The target is a polymerase nucleotidyl transferase domain-containing protein from Spirochaetota, and the sequence used here may be a single domain of it. Enzymes of this family transfer a nucleotide onto a substrate.

Target sequence: MDINIADYSRTIKTILKHQLKTMILFGSRARGDFNPDSDYDFLIVLKHKEESLLDKIKNSQLDFLNQYDLLASCLVLDESEWKEEQKYPLGKNILKEGKIL

The binder is a nanobody of 121 residues, numbered sequentially along the chain rather than by an antibody scheme.

Starting nanobody sequence: QVQLQESGGGLVQPGGSLRLSCAASGRTGFIYSMSWFRQAPGKEREFVATARVLIGRTFYADSVQGRFTVSRDNAKNTVYLQMNSLKPEDTAVYYCAIKVLTSGLRSVRYWGQGTQVTVSS

Structure prediction before any mutation:
């Protein structure tokens, strides 16, 4: 596993703790067809979407950018939103090719 | 709203050198990556090199490592590709690309029009 993925996953789990239901890597980094310029795509599923949690995730993305010059692009959903997303192409692709972290 | 202008392409013999330039203009916002890609006839566009803006690092595709050098002019929002020891396999249209961070922490990529590089005897 890419050390950047492992480190970011640990950061998110630390800042969100029990509010984090699922974290999934998707996109080119999950498929393996990335290049050195490719950003990272993460799905973050929360028990409840609260502004304080969204702010923490935003700050972690800025830290990641400052550290790596790559974006940790985060799709943040609650459980009901994630269930709904699974009916559409993006959610289906995440289920098919995503890597649970 | 963002315009990328490549220059410096042309016809060169094997073993020769070329220097490509790409100037970004318009409302560029926060650029965090400046890159080069290329596309040969009948092939998919492929990554060549990238210059990371904040940390100042460069990365290269294996096929060009040691022969190509990417660099930036901080004052001009310009990225360069110095291509040495050119081979016929380097023949392609070379595209400049930048990544811009938007206020919503989303990445937007802009592409240039491309400049032809032909390596032939």
């Amino acid at each position: 596993m890419d050390i950047n993925i492992a480190d970011y996953s640990r950061t998110i789990k630390t800042i969100l703790k029990h509010q984090l239901k699922t974290m999934i890597l998707f996109g080119s980094r999950a498929r393996g067809d990335f290049n050195p310029d490719s950003d990272y795509d993460f799905l973050i599923v929360l028990k409840h979407k609260e502004e304080s949690l969204l702010d923490k995730i935003k700050n972690s993305q800025l830290d990641f950018l400052n550290q790596y010059d790559l974006l940790a692009s985060c799709l943040v959903l609650d459980e009901s939103e994630w269930k709904e997303e699974q009916k559409y192409p993006l959610g289906k692709n995440i289920l098919k090719e995503g890597k649970i972290l | 709203q963002v315009q990328l202008q490549e220059s410096g392409g042309g016809l060169v013999q094997p073993g020769g050198s070329l220097r490509l330039s790409c100037a970004a203009s318009g409302r560029t916002g926060f650029i965090y990556s400046m890159s080069w890609f290329r596309q040969a006839p009948g092939k998919e566009r492929e990554f060549v090199a990238t210059a990371r803006v904040l940390i100042g690092r460069t990365f290269y595709a294996d096929s060009v490592q040691g022969r190509f050098t990417v660099s930036r002019d901080n004052a001009k929002n310009t990225v360069y590709l110095q291509m040495n020891s050119l081979k016929p396999e380097d023949t392609a249209v070379y595209y400049c690309a930048i990544k811009v961070l938007t206020s919503g922490l989303r990445s937007v990529r802009y592409w240039g029009q491309g400049t032809q590089v032909t390596v032939s005897s």

The site on the target combines acidic loops with a greasy patch. Asp37 and Asp39 sit in one loop, beside Asn35 and Pro36, and Asp69 sits in another, next to Leu70 and Leu71. A helix supplies Leu62 and Leu65, and a strand running through Ser73 and Cys74 lies close by. Positive or hydrogen-bonding side chains could therefore answer the aspartates, while nonpolar ones could cover the leucines. Nothing here was measured in a laboratory: the structures are computed, and each effect was called from how a structure prediction model scored the interface.

The first candidate carried p.Arg52Tyr, a swap in CDR2, and was predicted to weaken binding severely. In the starting design, the Arg52 side chain hydrogen-bonded to the backbone of the target's Pro36 and Tyr68 and lay against Asp69 and Leu70. With Tyr52 the model could not place the complex confidently, so no new contacts could be read. Tyrosine can both pack and hydrogen-bond, so the old contacts alone do not explain so large a drop. Arg52 stayed.

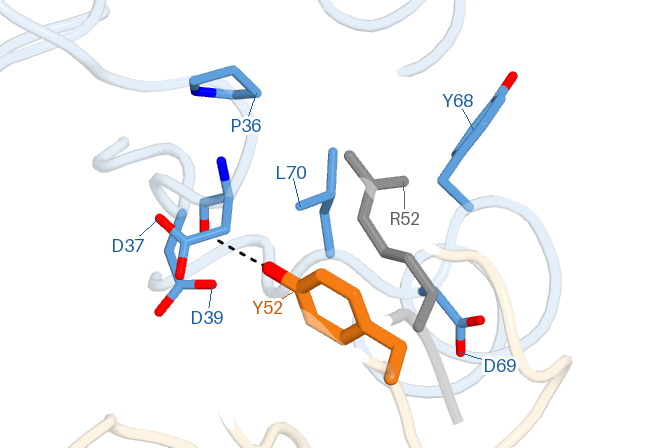
The swap p.Arg52Tyr, with the old side chain in gray, the new one in orange and target residues Pro36, Asp37, Asp39, Tyr68, Asp69 and Leu70 in blue. Here and below, any dashes link polar atoms that lie close in one sampled model; some don't hold up in repeat predictions, and the text doesn't count them.

Next came p.Leu54Val, also in CDR2, which ranked about level with the starting design and was not adopted. Leu54 had packed on the target's Asp69 and hydrogen-bonded to it through its backbone. Val54 kept the backbone bond and rested on Asn66 instead. Both side chains are nonpolar and similar in size, which may be why little changed.

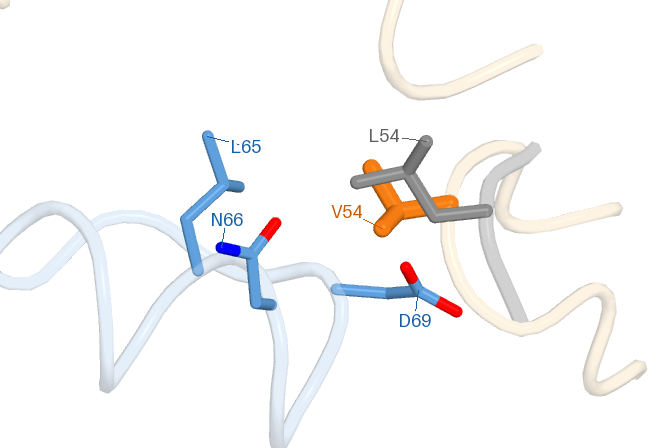
The swap p.Leu54Val near target residues Leu65, Asn66 and Asp69.

A double candidate paired p.Ser35Lys in CDR1 with p.Val53Phe in CDR2, and it ranked far worse. Ser35 had hydrogen-bonded to the target's Asp37, and Val53 had offered a backbone hydrogen bond to Asp69. Neither new residue could be placed with confidence. Lysine is much bulkier than serine and may not have fitted, but the pair cannot be separated. Both swaps were dropped.

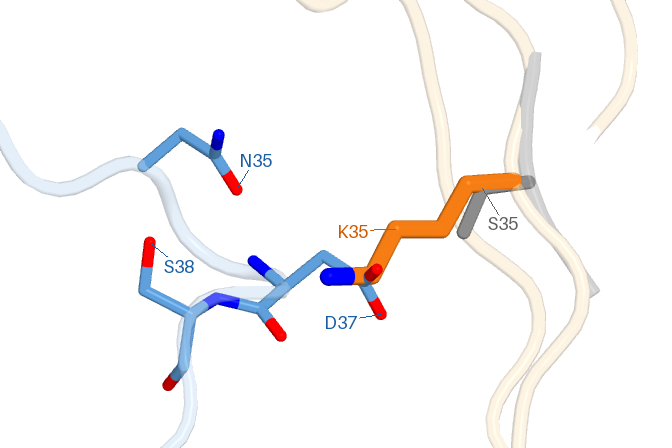
The swap p.Ser35Lys, laid onto the earlier design's pose, near target residues Asn35, Asp37 and Ser38.

Position 52 was tried again with p.Arg52Ile, and a large predicted loss followed. The arginine's hydrogen bonds to the backbone of target residues Pro36 and Tyr68 were at stake, as was its packing on Asp69 and Leu70. The model gave no trustworthy placement for the isoleucine version. Isoleucine has no side-chain group for hydrogen bonding and only a modest surface for packing, which fits the result. The starting design still stood.

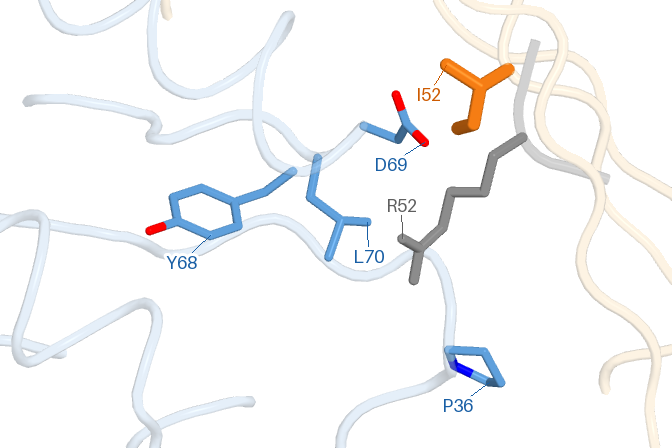
The swap p.Arg52Ile near target residues Pro36, Tyr68, Asp69 and Leu70.

The swap p.Ile55Ser, in CDR2, was expected to help, and it became the running best. Ile55 had packed on the target's Asp69 and hydrogen-bonded to it through its backbone. Ser55 kept that backbone bond and added one from its side chain, although neighboring Val53 and Leu54 lost their own backbone bonds to Asp69. A small polar side chain probably suits a charged aspartate better than a greasy one does.

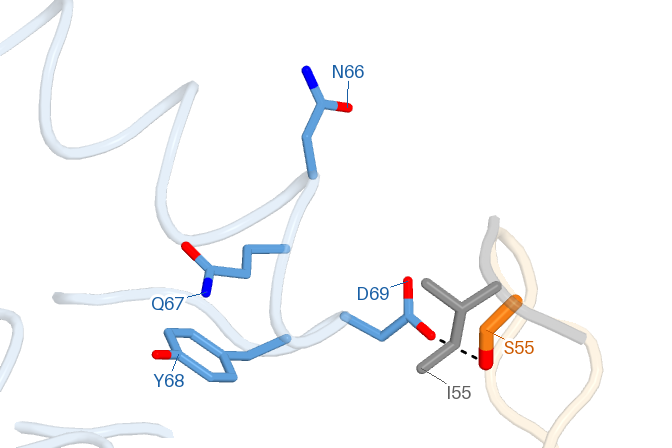
The swap p.Ile55Ser near target residues Asn66, Gln67, Tyr68 and Asp69.

On that background, p.Tyr32Arg in CDR1 and p.Lys99Arg in CDR3 were tried together, and the candidate was a poorer predicted binder. Tyr32 had hydrogen-bonded to the target's Asp39 and packed on Asp39, Leu65 and Leu71. Arg32 formed a salt bridge with Asp39 but touched only Leu71 of the two leucines. Arg99 kept its predecessor's bonds to Asp37 and Asp39. Lost aromatic cover over Leu65 may have mattered, though the two swaps were never split. Neither was kept.

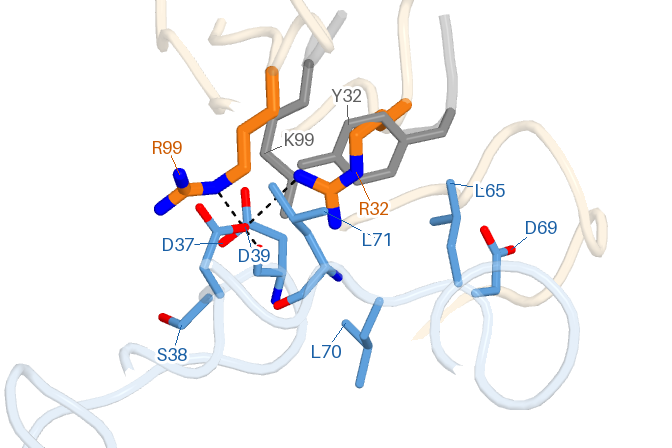
The swaps p.Tyr32Arg and p.Lys99Arg near target residues Asp37, Ser38, Asp39, Leu65, Asp69, Leu70 and Leu71.

With p.Arg52Glu, the candidate ranked far worse than the running best. Arg52 had still been bonded to the target's Pro36 and Tyr68 backbone while packing on Asp69 and Leu70. Glu52 lay against Asp69 with its negative charge close to another, and the hydrogen bonds from binder residues Ser33 and Thr50 to Asp37 disappeared. Repulsion between like charges is the likely reason. Arginine was retained.

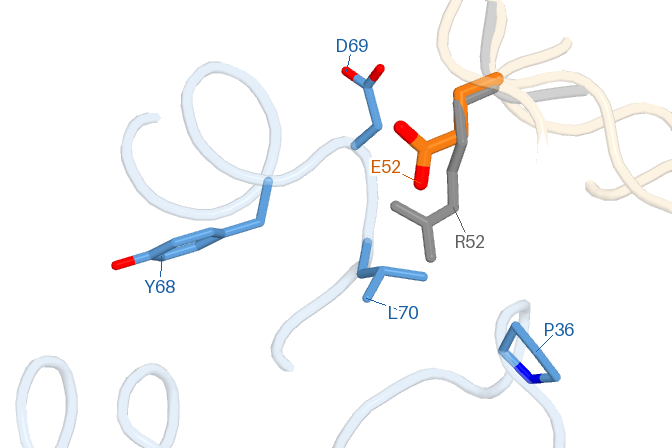
The swap p.Arg52Glu near target residues Pro36, Tyr68, Asp69 and Leu70.

Two CDR3 swaps, p.Lys99Tyr and p.Leu105Ile, were then combined, with a large predicted loss. Lys99 had formed salt bridges with the target's Asp37 and Asp39, while Leu105 had packed on Lys58, Gln61 and Leu62. The new complex could not be placed reliably. Tyrosine carries no positive charge to offer the two aspartates, which may have contributed, but the share of each swap is unknown. Both were set aside.

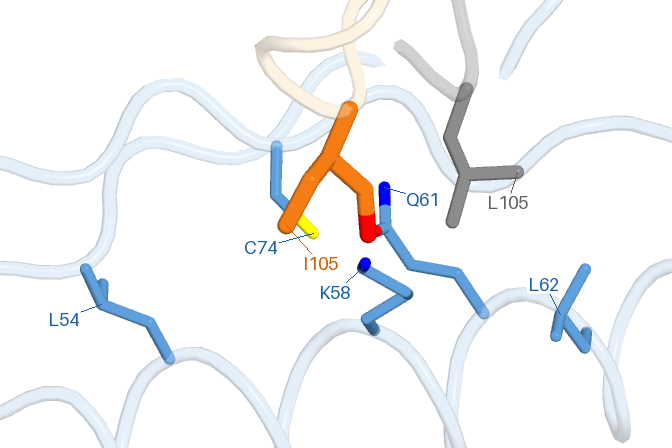
The swap p.Leu105Ile near target residues Leu54, Lys58, Gln61, Leu62 and Cys74.

A further change at position 52, p.Arg52Trp, ranked better and was carried forward alongside Ser55. Trp52 gave up the arginine's hydrogen bonds to the target's backbone but still packed on Asp69 and Leu70. Binder residue Phe37 gained packing on the target's Asn35, while Ser33, Thr50 and Lys99 lost bonds to Asp37. Tryptophan's broad aromatic surface may suit this spot, yet the contacts do not show why tyrosine had fared so differently.

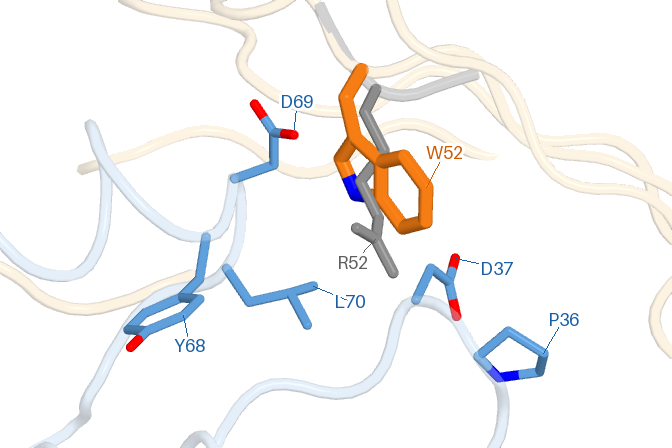
The swap p.Arg52Trp near target residues Pro36, Asp37, Tyr68, Asp69 and Leu70.

Position 55 came up again as p.Ser55Leu, which was predicted to weaken binding greatly. Leu55 packed on the target's Tyr68 and Asp69 and kept the backbone hydrogen bond to Asp69, but the bond from the serine side chain was gone. A nonpolar side chain cannot satisfy a charged aspartate in that way, a likely reason for the loss. Ser55 remained.

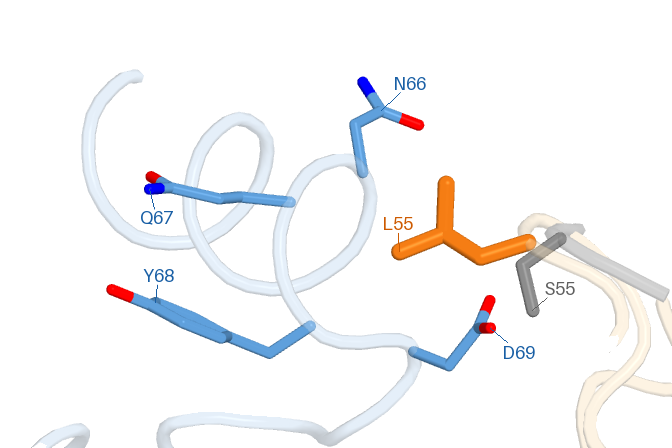
The swap p.Ser55Leu near target residues Asn66, Gln67, Tyr68 and Asp69.

The next candidate joined p.Leu54His in CDR2 to p.Arg106Lys in CDR3, and was expected to hurt. Leu54 had packed on the target's Leu65, whereas His54 made only marginal contact with Asn66. Residue 106 grazed Leu71 both before and after. Ser55 also lost its backbone bond to Asp69. Histidine is more polar than leucine and so a weaker match for Leu65, but the swaps were tested only as a pair. The running best was unchanged.

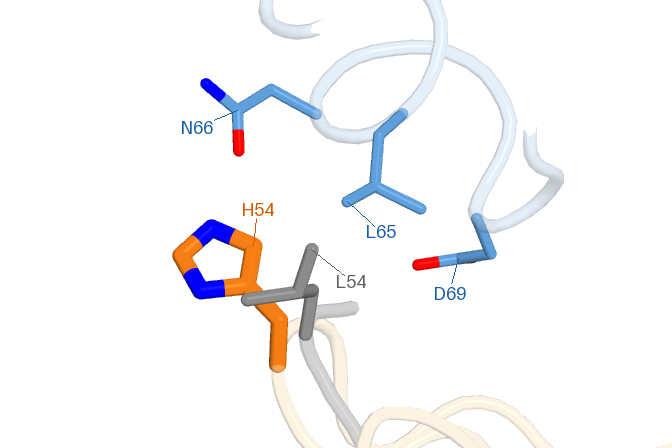
The swap p.Leu54His near target residues Leu65, Asn66 and Asp69.

When p.Val53Arg in CDR2 and p.Gly104Asp in CDR3 were introduced together, the candidate was a better predicted binder and took over as the running best. Neither position held a lasting contact with the target before or after. The contacts therefore do not explain the gain, nor do they say which swap deserves credit.

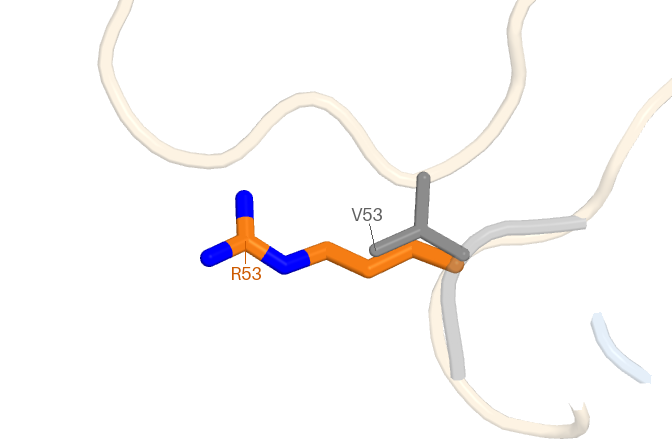
The swap p.Val53Arg, with no target residue close enough to be drawn.

Another CDR3 pair, p.Leu101Asn with p.Arg109Leu, ranked far worse. Leu101 had packed on the target's Leu71, and Arg109 had formed a salt bridge with Asp37. No dependable arrangement emerged for the new pair. Polar asparagine is a poor partner for a leucine, which may account for part of the loss, but the two effects stayed entangled. Both original residues were kept.

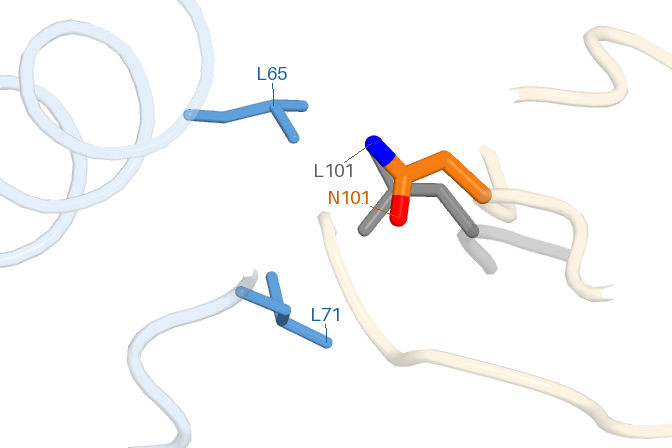
The swap p.Leu101Asn near target residues Leu65 and Leu71.

In CDR2, p.Ser55Arg and p.Arg57Tyr were made together, and a severe loss was predicted. Ser55 had been hydrogen-bonded to the target's Asp69 through both backbone and side chain, and Arg57 had formed a salt bridge with the same aspartate. The altered complex was not confidently placed. Tyrosine, being uncharged, cannot replace that salt bridge, though how much each swap cost is unclear. Ser55 and Arg57 stayed.

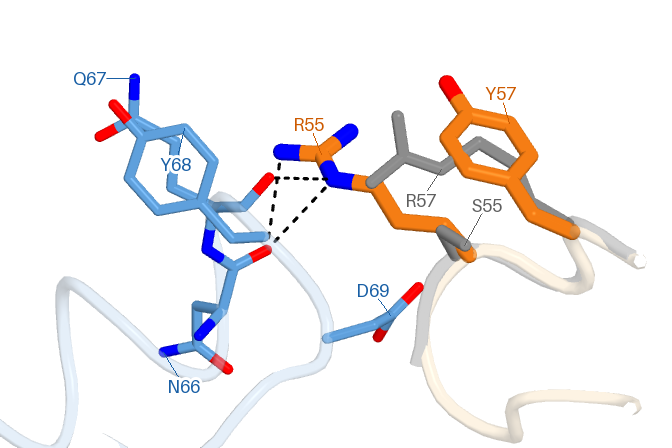
The swaps p.Ser55Arg and p.Arg57Tyr near target residues Asn66, Gln67, Tyr68 and Asp69.

The pair p.Ser35Arg, in CDR1, and p.Phe59Leu, in CDR2, was also far poorer in the ranking. Arg35 formed a salt bridge with the target's Asp37 where Ser35 had made a hydrogen bond, while Leu59 lost the packing of Phe59 on Pro36. The whole binder shifted, and Trp52 came away from Leu70. The bulk of arginine may have forced the move, but Leu59 could have shared in it. Neither swap was kept.

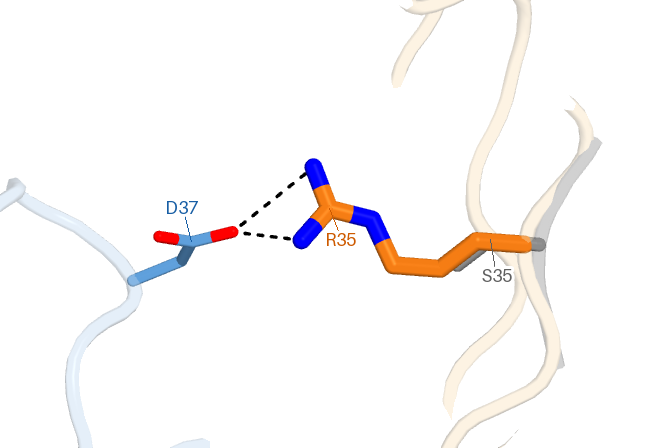
The swap p.Ser35Arg, with the old binder laid onto the new pose, near target residue Asp37.

A candidate with p.Trp52Lys in CDR2 and p.Leu101Ile in CDR3 then suffered a large predicted loss. Lys52 gained a salt bridge with the target's Asp37 and a hydrogen bond to the backbone of Asp69, but lost the tryptophan's packing on Leu70. Ile101 packed on Leu65 instead of Leu71. New charge pairing apparently did not make up for the lost nonpolar cover, whichever swap weighed more. Trp52 and Leu101 remained.

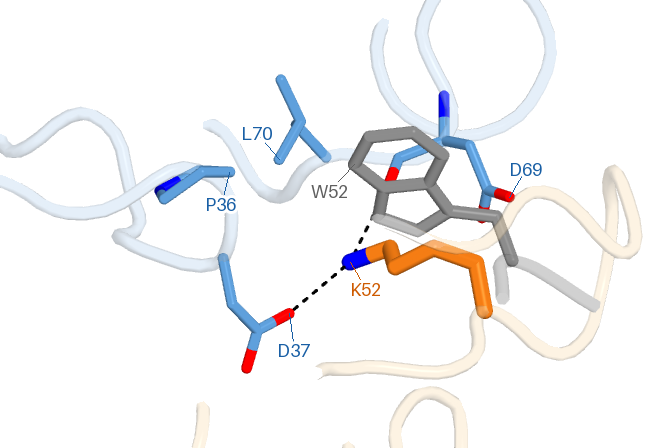
The swap p.Trp52Lys near target residues Pro36, Asp37, Asp69 and Leu70.

Tested alone, p.Ser35Asn in CDR1 ranked worse. Asn35 kept the hydrogen bond to the target's Asp37, and Trp52 even gained packing on that residue, so the listed contacts do not explain the loss. Asparagine is larger than serine, and limited room is one possible reason. Ser35 was retained.

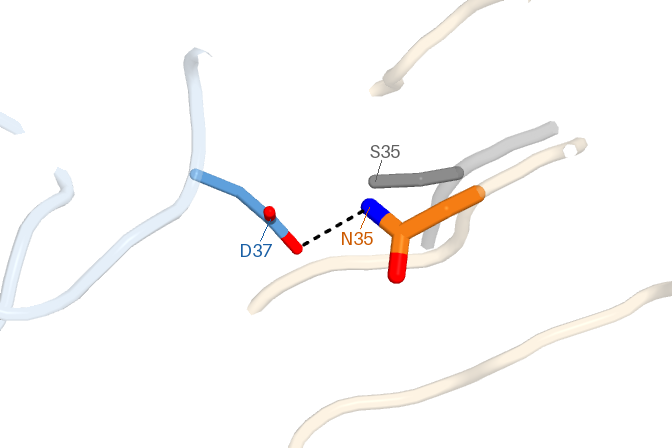
The swap p.Ser35Asn near target residue Asp37.

Two adjacent CDR3 swaps, p.Val108Thr and p.Arg109Glu, were predicted to strengthen binding, and both were carried forward. Residue 108 had no lasting target contact in either form. Glu109 replaced a salt bridge to the target's Asp37 with a nearby like charge, which by itself should be unfavorable. Elsewhere, Leu105 gained a backbone hydrogen bond to Gln61 and Arg106 one to Ser73. Those bonds may have helped, but the cause and the split of credit remain open.

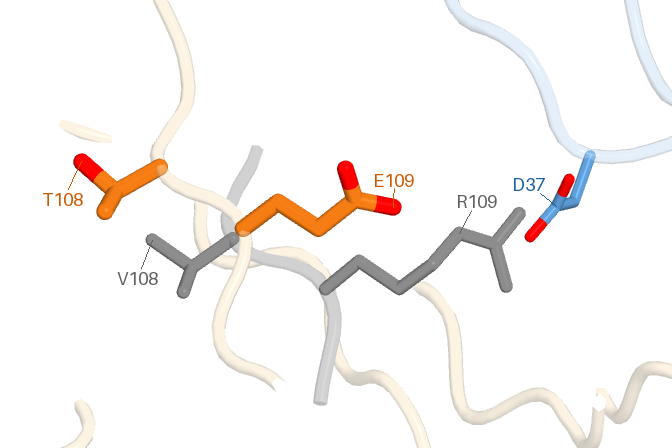
The swaps p.Val108Thr and p.Arg109Glu near target residue Asp37.

The swap p.Tyr32Phe, in CDR1, gave a poorer predicted binder. Phe32 still packed on the target's Leu65 and Leu71 but lost the tyrosine's hydrogen bond to Asp39. Lys99 gained a salt bridge with Asp39, while Arg106 lost its bond to Ser73. Only a hydroxyl group had been removed, so its bond to Asp39 probably mattered. Tyr32 was kept.

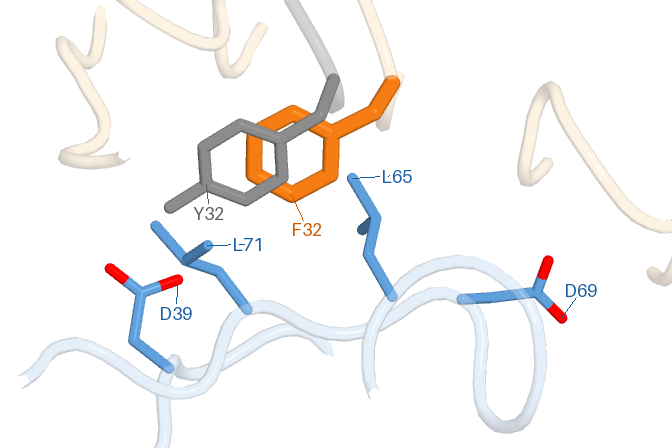
The swap p.Tyr32Phe near target residues Asp39, Leu65, Asp69 and Leu71.

The best design overall was therefore the one that brought in Thr108 and Glu109, on top of Trp52, Arg53, Ser55 and Asp104. It ranked far better than the starting nanobody, and its predicted interface was confident.

Sequence of the best design: QVQLQESGGGLVQPGGSLRLSCAASGRTGFIYSMSWFRQAPGKEREFVATAWRLSGRTFYADSVQGRFTVSRDNAKNTVYLQMNSLKPEDTAVYYCAIKVLTSDLRSTEYWGQGTQVTVSS

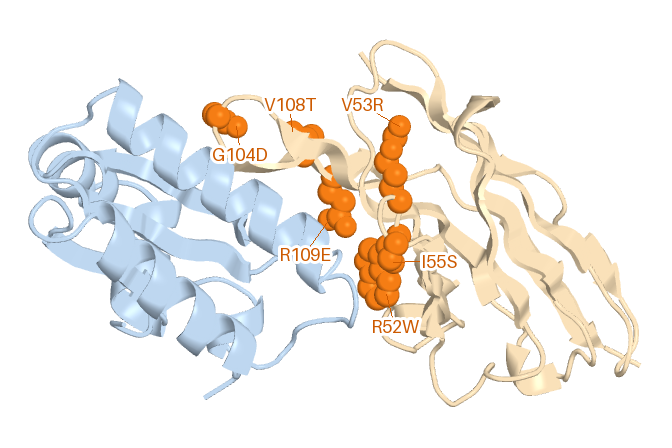
The whole complex, with the target in pale blue, the binder in pale orange and the side chains that differ from the starting design as orange spheres.

Taken together, the predictions favor a binder that meets this target's aspartates with small or precisely placed polar groups and covers its leucines with nonpolar surface. Position 55 faced Asp69 and favored serine; isoleucine and leucine both ranked lower. Position 52 favored tryptophan over Asp69 and Leu70. Tyrosine, isoleucine and glutamate all did badly there, as did lysine in a pair, so neither aromaticity nor positive charge was enough alone.

Position 32 favored tyrosine, which covered Leu65 and Leu71 while bonding to Asp39. Position 35 favored a small serine against Asp37: asparagine ranked worse alone, and lysine and arginine failed in pairs. At position 54 a nonpolar side chain seemed suitable, with valine about equal to leucine when tested early on. In CDR3, Leu101 and Leu105 supplied nonpolar contacts and Lys99 paired with Asp37. Arg57 reached Asp69, and Phe59 rested on Pro36. Changes at these last five positions were tried only in pairs, so the case for each is weaker.

The predictions advise against a negative charge at position 52, a greasy side chain at 55 and added bulk at 35. They do not support a blanket rule against acidic residues, since Asp104 and Glu109 each arrived in a pair that ranked better, for reasons the contacts leave unexplained.